The target is an XRE family transcriptional regulator from Sphingomonas, or possibly one domain of such a protein. The binding site combines an extended stretch near its N-terminus, the face of the helix that follows, and a short loop and helix further along the chain.

Target sequence: MTAPPRARLVITADMARKNLGAIAAERGITLTSLSALLGRSAAYMQQYVQRGSPKWLDPDDRLLLAKHLQVDERLLGARDPWTPGEG

The binder is a 117-residue nanobody, which starts as: QVQLQESGGGLVEAGGSLRLSCLGSGLTGSLYIEGWFRQAPGKEREFVASISRIGGDTNYADSVKGRFTISRDNAKNTVYLQMSSLKPEDTAVYYCAGMGLRYPDVWGQGTQVTVSS

The two are predicted to dock like this:
Amino acid sequence: MTAPPRARLVITADMARKNLGAIAAERGITLTSLSALLGRSAAYMQQYVQRGSPKWLDPDDRLLLAKHLQVDERLLGARDPWTPGEG
Amino acid sequence: QVQLQESGGGLVEAGGSLRLSCLGSGLTGSLYIEGWFRQAPGKEREFVASISRIGGDTNYADSVKGRFTISRDNAKNTVYLQMSSLKPEDTAVYYCAGMGLRYPDVWGQGTQVTVSS
């Protein structure tokens, strides 16, 4: 295992948004069903994916989506955790 | 499992150009974000550039903006870093890295770039 990098891959809001859209499309999961998972209006996930509104997902929503989709939360915009002992 | 292999490093004169390649092997297309990092002697590893597999969105460190271009050839499962207007301070080991659906990130072994004045 290589040492973890001090710099992180930079994921922009547009990258995170498009990653989610791609994961959903690749798996045949509707954006409406993801809106329902979050307890939000039916159009919520389509507005996020298509228009970037909101710019970033709410952190609780992001965690729910990551768990549901079984994907690394960082693909959806989460930061790498800081670890004590890192310079 | 995905492996990344850098190539294209070498010695180049200041003002010159060099193109790095990062070939992915294993599960084709499994990485969603790929990027380049570099580490100069005595310095911490730093972010250089990233590209998303979807839509081709890119991001660059301020120190390389306008001089470096990241691109991806999905058919070849290869990410490129085109470096132009190279400076001695660009001298470093350059690493390719990728983020897939699951932790941990994938890293290459690095390729040396040396820019002589």

Residues are numbered sequentially along each chain, not by an antibody scheme. All structures and binding outcomes here come from computer models, not measurements. Each variant makes substitutions in the current lead, the best binder so far, and is compared with it.

## Variant 1: Tyr32 to Trp

Following Tyr32 to Trp in CDR1, the nanobody is predicted to bind more strongly. Tyrosine lies against the target's Asn19, Ile23 and Leu75 and hydrogen-bonds to Glu26. Tryptophan gives up that bond but touches all these residues and adds Ala22, while the binder's Ile33 loses the target's Met15. Broader coverage of the helix seems to outweigh those losses. This becomes the current lead.

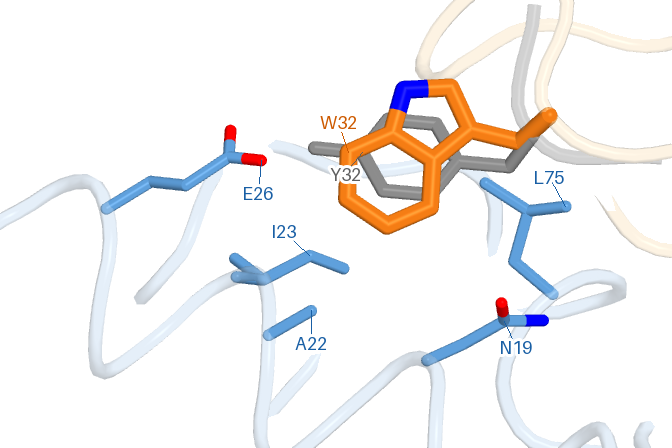
Tyr32 to Trp, with the old side chain in gray, the new in orange, and target Asn19, Ala22, Ile23, Glu26 and Leu75 in blue. Each close-up shows one of several predicted models, with close polar atoms joined by dashes; the text goes by what most predictions agree on, which may be fewer bonds.

## Variant 2: Ile33 to Met, Gly98 to Pro, Asp105 to Glu

Swapping in Ile33 to Met, Gly98 to Pro and Asp105 to Glu is expected to leave a much weaker binder. No reliable bound arrangement emerges. In the lead, Ile33 rests on the target's Leu9 and Ile11, Gly98 grazes Leu9, and Asp105 forms salt bridges with the target's Arg8 and Arg74. Proline could distort CDR3, or either longer side chain could fit poorly, but the effects cannot be separated.

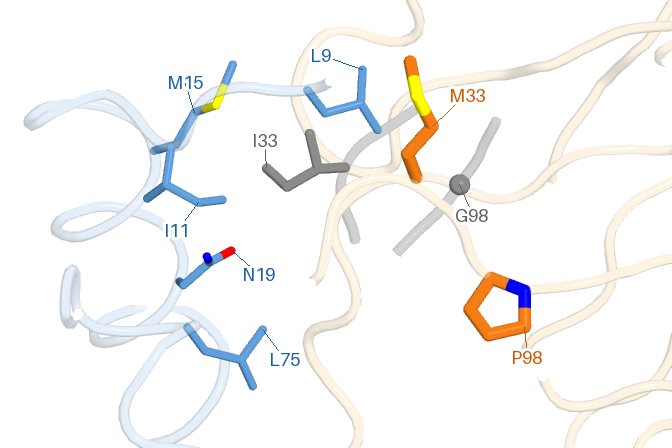
Ile33 to Met and Gly98 to Pro, with target Leu9, Ile11, Met15, Asn19 and Leu75.

## Variant 3: Ile33 to Asp

According to the prediction, Ile33 to Asp makes the binder far worse at holding the target. The model cannot place it with confidence. Isoleucine in this CDR1 position meets the target's hydrophobic Leu9 and Ile11, and a carboxylate there would probably shed water without finding a compensating partner.

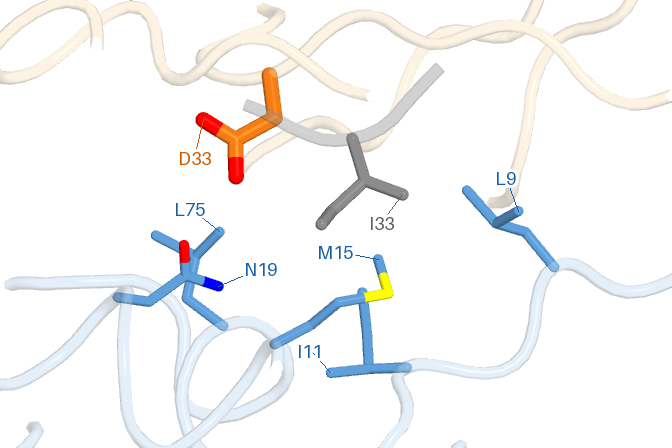
Ile33 to Asp, with target Leu9, Ile11, Met15, Asn19 and Leu75.

## Variant 4: Gly100 to Arg, Tyr103 to Met

Gly100 to Arg with Tyr103 to Met, both in CDR3, likely makes the binder neither tighter nor looser. Arginine, like glycine, only brushes the target's Asp72 and Leu75. Methionine drops tyrosine's contacts with the target's Arg6 and Arg74, while the binder's Met99 and Arg102 pick up the target's Leu9 and Gln70, respectively. Gains and losses may cancel, and the lead stays.

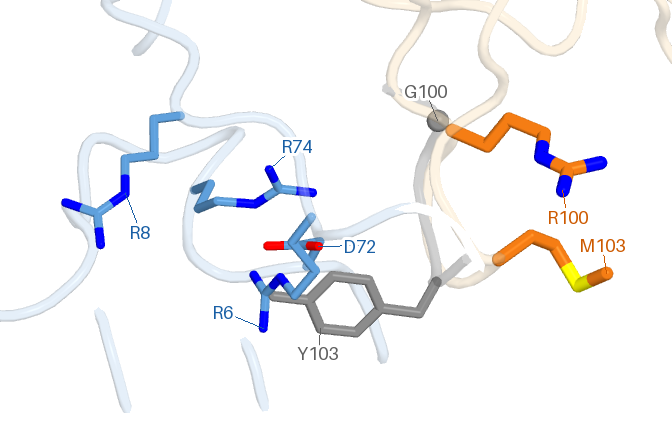
Tyr103 to Met and Gly100 to Arg, with target Arg6, Arg8, Asp72 and Arg74.

## Variant 5: Asp57 to Leu, Ala97 to Leu, Gly98 to Asn

Together, Asp57 to Leu, Ala97 to Leu and Gly98 to Asn render the binder much less potent in the model. No convincing complex forms. In the lead, Asp57 in CDR2 touches the target's Met15 and pairs with Lys18, as leucine cannot. Ala97 and Gly98 sit at the base of CDR3, just reaching the target's Leu9. Larger residues may crowd that spot, though any of the three could be responsible.

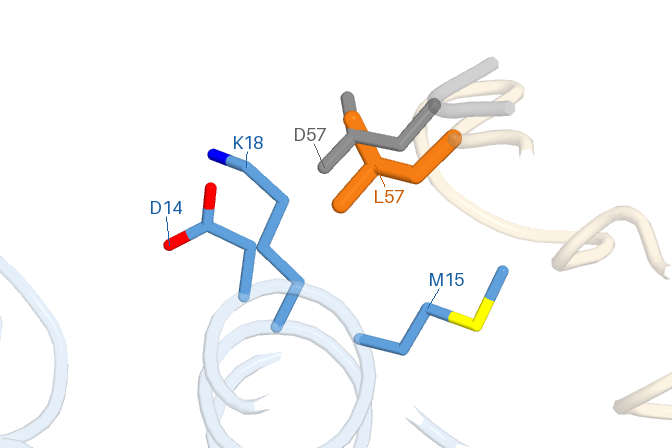
Asp57 to Leu, with target Asp14, Met15 and Lys18.

## Variant 6: Trp32 to Asn, Arg102 to Lys

Following Trp32 to Asn and Arg102 to Lys, predicted binding is far weaker. The variant has no dependable docking position. Arg102 only skims the target's Gln70 and Asp72, and lysine keeps its charge. Replacing the broad Trp32 ring on the target helix with a small amide is the likelier cause, although it is not tested alone.

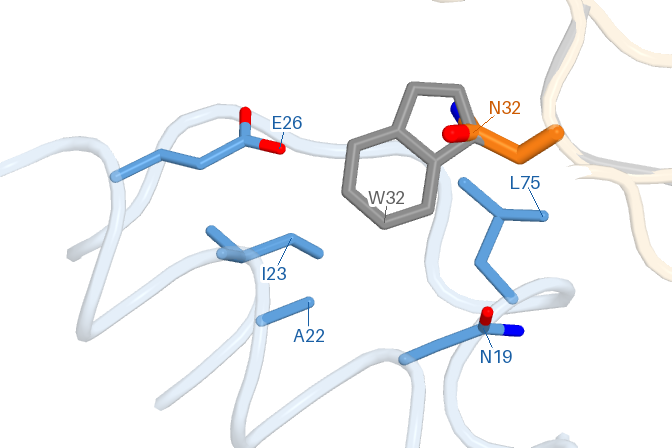
Trp32 to Asn, laid onto the earlier design's pose, with target Asn19, Ala22, Ile23, Glu26 and Leu75.

## Variant 7: Asn59 to Lys

Swapping Asn59 to Lys in CDR2 is expected to leave an equally good binder. Asparagine hydrogen-bonds to the backbone of the target's Val10 and touches Thr12. Lysine loses the bond but lies along both residues, and the binder's Met99 gains the target's Leu9. The hydrogen bond appears replaceable, but the lead is unchanged.

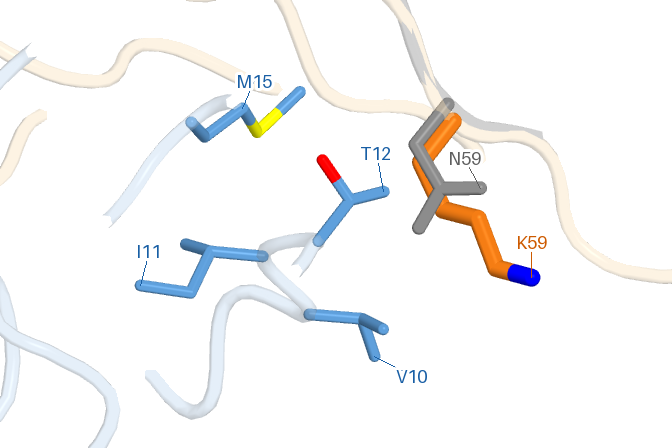
Asn59 to Lys, with target Val10, Ile11, Thr12 and Met15.

## Variant 8: Tyr103 to Gly

According to the prediction, Tyr103 to Gly makes the binder better at holding the target. Tyrosine's contacts with the target's Arg6 and Arg74 vanish, and glycine makes no lasting ones. The binder's Met99 gains the target's Leu9, but that also happens in variants 4 and 7 without benefit, so contacts do not explain the result. Perhaps glycine lets CDR3 bend more comfortably. This is the new lead.

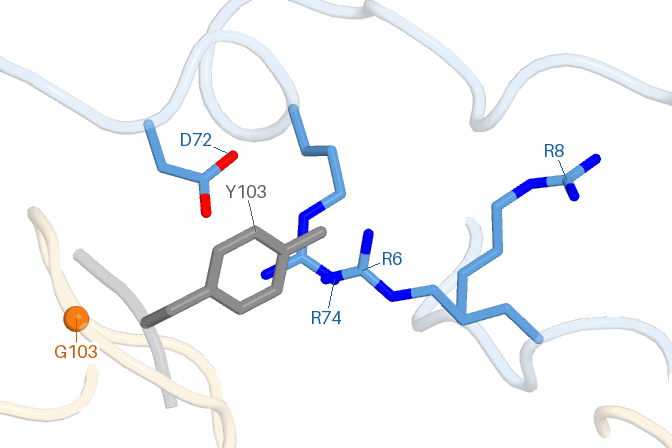
Tyr103 to Gly, with target Arg6, Arg8, Asp72 and Arg74.

## Variant 9: Gly35 to Met, Gly98 to Leu

Gly35 to Met with Gly98 to Leu likely makes a far looser binder. The model finds no trustworthy fit. Gly35 in CDR1 sits at the edge of the target's Leu9, while Gly98 has no consistent target contact. Their value may be the room they leave, either for the target or within the nanobody's own fold.

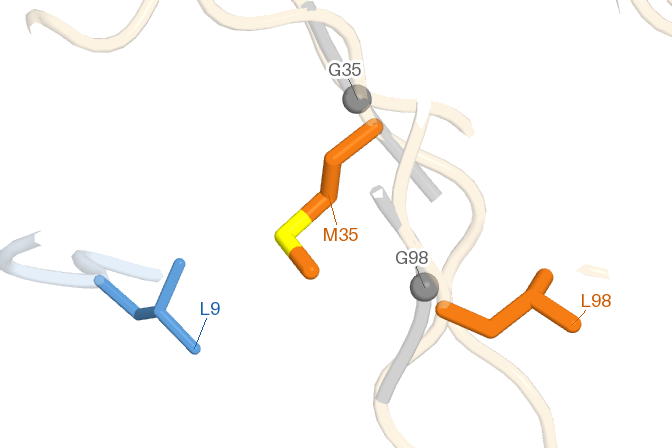
Gly35 to Met and Gly98 to Leu, with target Leu9.

## Variant 10: Ser50 to Ala, Pro104 to Leu

Ser50 to Ala and Pro104 to Leu render the binder more potent in the model. In CDR2, alanine gives up serine's hydrogen bond to the backbone of the target's Val10. In CDR3, leucine reaches the target's Leu9, where proline had no stable contact. The binder's Arg102 also meets the target's Pro84, and its Asp105 is no longer close to the target's like-charged Asp72. Added hydrophobic contact and less repulsion could both help, though neither substitution is isolated. Both are carried forward.

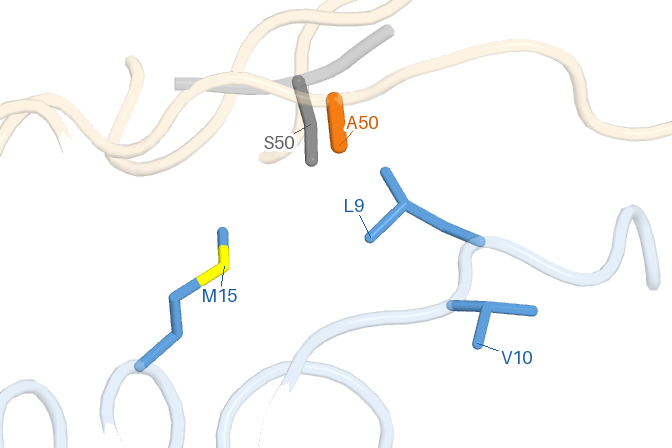
Ser50 to Ala, with target Leu9, Val10 and Met15.

## Variant 11: Ile33 to Val, Asp57 to Gly

Following Ile33 to Val and Asp57 to Gly, the binder is predicted to bind about as strongly as before. Valine keeps the target's Leu9 and Ile11 but loses Leu75, and glycine removes the salt bridge to the target's Lys18. The binder's Asp105 gains a bridge to the target's Arg6, while its Arg102 leaves Pro84 and nears the like-charged Arg27. A smaller hydrophobic residue seems acceptable at 33, and the Lys18 bridge looks dispensable here. The lead stays.

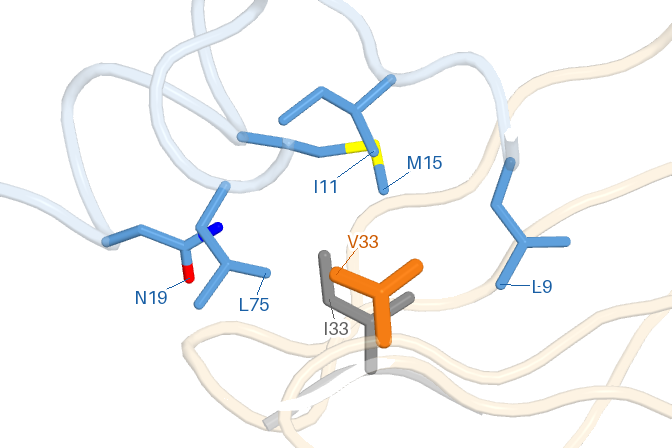
Ile33 to Val, with target Leu9, Ile11, Met15, Asn19 and Leu75.

## Variant 12: Leu101 to Arg

Swapping Leu101 to Arg in CDR3 is expected to leave a much weaker binder. Leucine nestles against the target's Ile23 and Val71. Arginine keeps Val71 and the backbone hydrogen bond to Asp72, and adds Leu75 and a salt bridge to Glu26. However, it loses Ile23 and approaches the target's positive Arg27, while the binder's Trp32 loses Glu26. A new salt bridge apparently cannot pay for bringing charge into this hydrophobic patch.

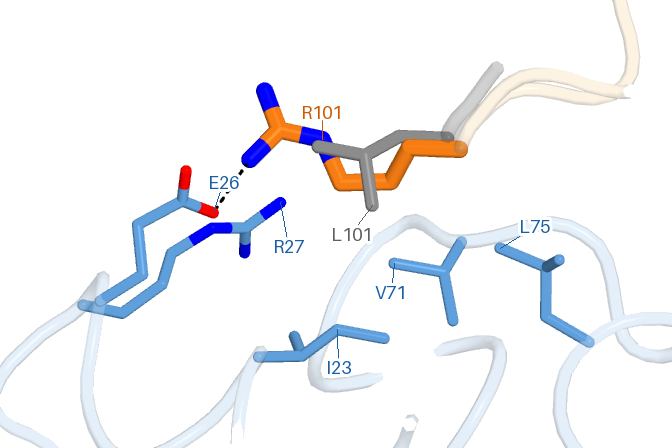
Leu101 to Arg, with target Ile23, Glu26, Arg27, Val71 and Leu75.

## Variant 13: Asp57 to Asn, Gly100 to Glu, Leu104 to Ile

According to the prediction, Asp57 to Asn, Gly100 to Glu and Leu104 to Ile make the binder far worse at holding the target. Asn57 touches the target's Lys18 without a salt bridge, Glu100 only grazes Leu75, and Ile104 loses Leu9. The binder's Gly103 gains a backbone hydrogen bond to the target's Arg74, but other contacts with the target's Met15, Asn19 and Pro84 disappear. Since variant 11 manages without the Lys18 bridge, the CDR3 changes are plausible culprits.

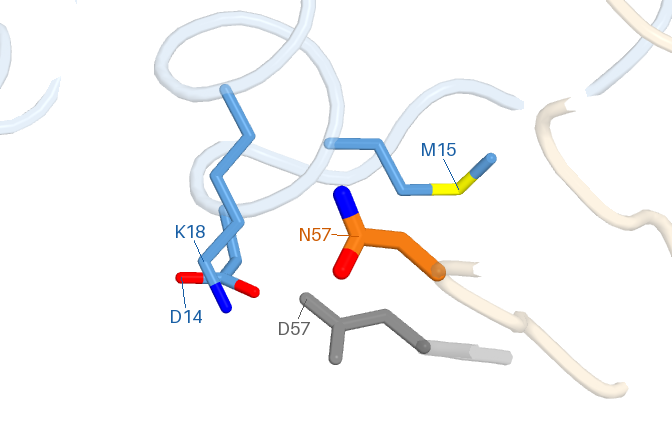
Asp57 to Asn, with target Asp14, Met15 and Lys18.

## Variant 14: Trp32 to Tyr

Trp32 to Tyr likely makes the binder looser. Tyrosine recovers its hydrogen bond to the target's Glu26 and touches Leu75, but loses Ala22. New contacts from the binder's framework Arg45 and Trp107 to the target's Pro4 do not appear to compensate. This mirrors variant 1, supporting the larger ring in a second background.

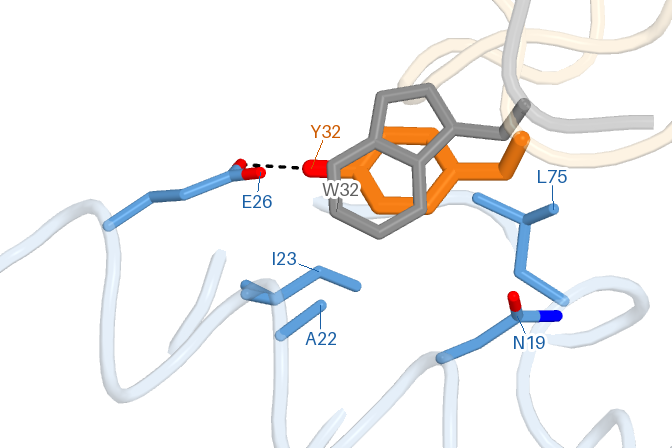
Trp32 to Tyr, with target Asn19, Ala22, Ile23, Glu26 and Leu75.

## Variant 15: Ile51 to Val, Asn59 to Leu, Met99 to Leu

Ile51 to Val, Asn59 to Leu and Met99 to Leu render the binder more potent in the model. Val51 loses a marginal contact with the target's Met15. Leu59 trades the hydrogen bond to the target's Val10 for light contact from Leu9 through Thr12 and with Met15. Leu99 keeps the target's Arg74 but drops Asp72 and Leu75. The binder's Trp107 gains the target's Pro4, while its Ile33, Phe37 and Phe47 each lose a contact. These shifts do not clearly explain the gain or single out one substitution. All three enter the lead.

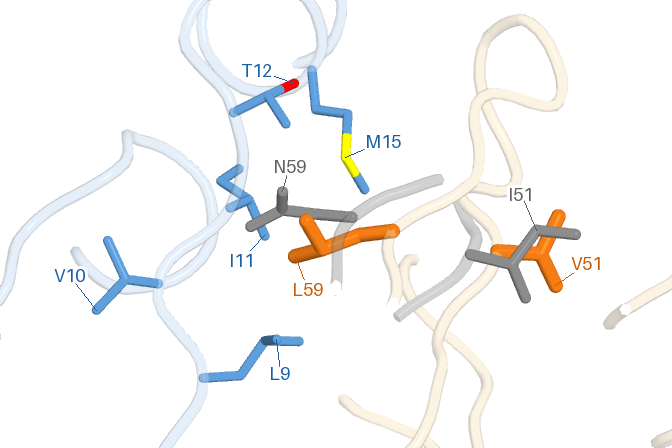
Asn59 to Leu and Ile51 to Val, with target Leu9, Val10, Ile11, Thr12 and Met15.

## Variant 16: Trp32 to Lys, Ala50 to Phe, Asp57 to Gln

Following Trp32 to Lys, Ala50 to Phe and Asp57 to Gln, predicted binding is far weaker. No credible bound structure appears. Lysine removes the ring covering the target helix, phenylalanine adds bulk beside the target's Leu9, and glutamine cannot form a salt bridge with the target's Lys18. Any could contribute.

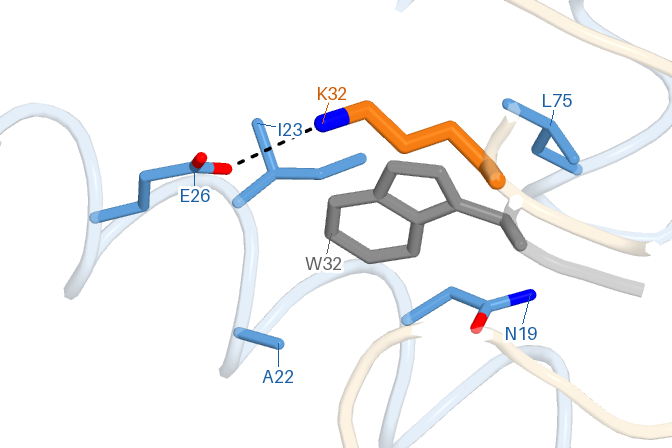
Trp32 to Lys, with target Asn19, Ala22, Ile23, Glu26 and Leu75.

## What this target wants

The best design is variant 15, with a confidently modelled interface and predicted binding far stronger than at the start. It carries Trp32, Ala50, Val51, Leu59, Leu99, Gly103 and Leu104.

Final sequence: QVQLQESGGGLVEAGGSLRLSCLGSGLTGSLWIEGWFRQAPGKEREFVAAVSRIGGDTLYADSVKGRFTISRDNAKNTVYLQMSSLKPEDTAVYYCAGLGLRGLDVWGQGTQVTVSS

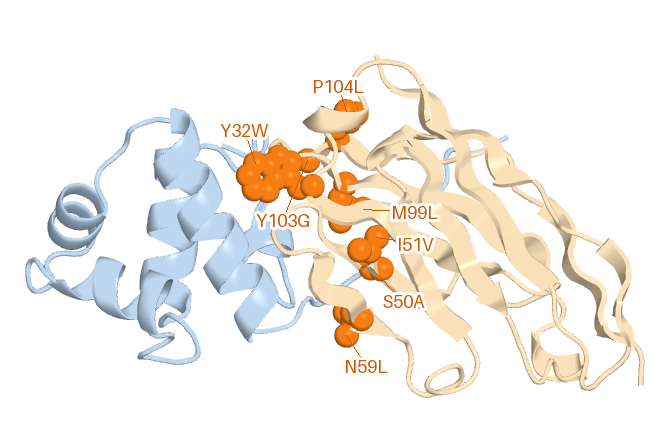
The final complex, with the target in pale blue, the binder in pale orange, and side chains that differ from the start as orange spheres.

The predictions favor a hydrophobic core: tryptophan at binder position 32 across the target helix from Asn19 to Glu26, a branched nonpolar residue at 33, and leucine at 101 against the target's Ile23, Val71 and Leu75. The binder's framework Phe37, Phe47 and Trp107 hold the target's N-terminal stretch.

Around this core, the binder's Arg53, Asp57 and Asp105 pair with the target's Glu26, Lys18 and Arg74, respectively, although the Lys18 bridge seems optional. The models prefer glycine to tyrosine at binder position 103. They also favor nonpolar residues at 50, 59, 99 and 104, but only as parts of combined changes.

They argue against aspartate at binder position 33, arginine at 101, and giving up tryptophan at 32. Enlarging Gly35, Ala97 or Gly98 also looks risky, though none is changed alone. Overall, the predictions favor a close nonpolar fit over an extra hydrogen bond or salt bridge.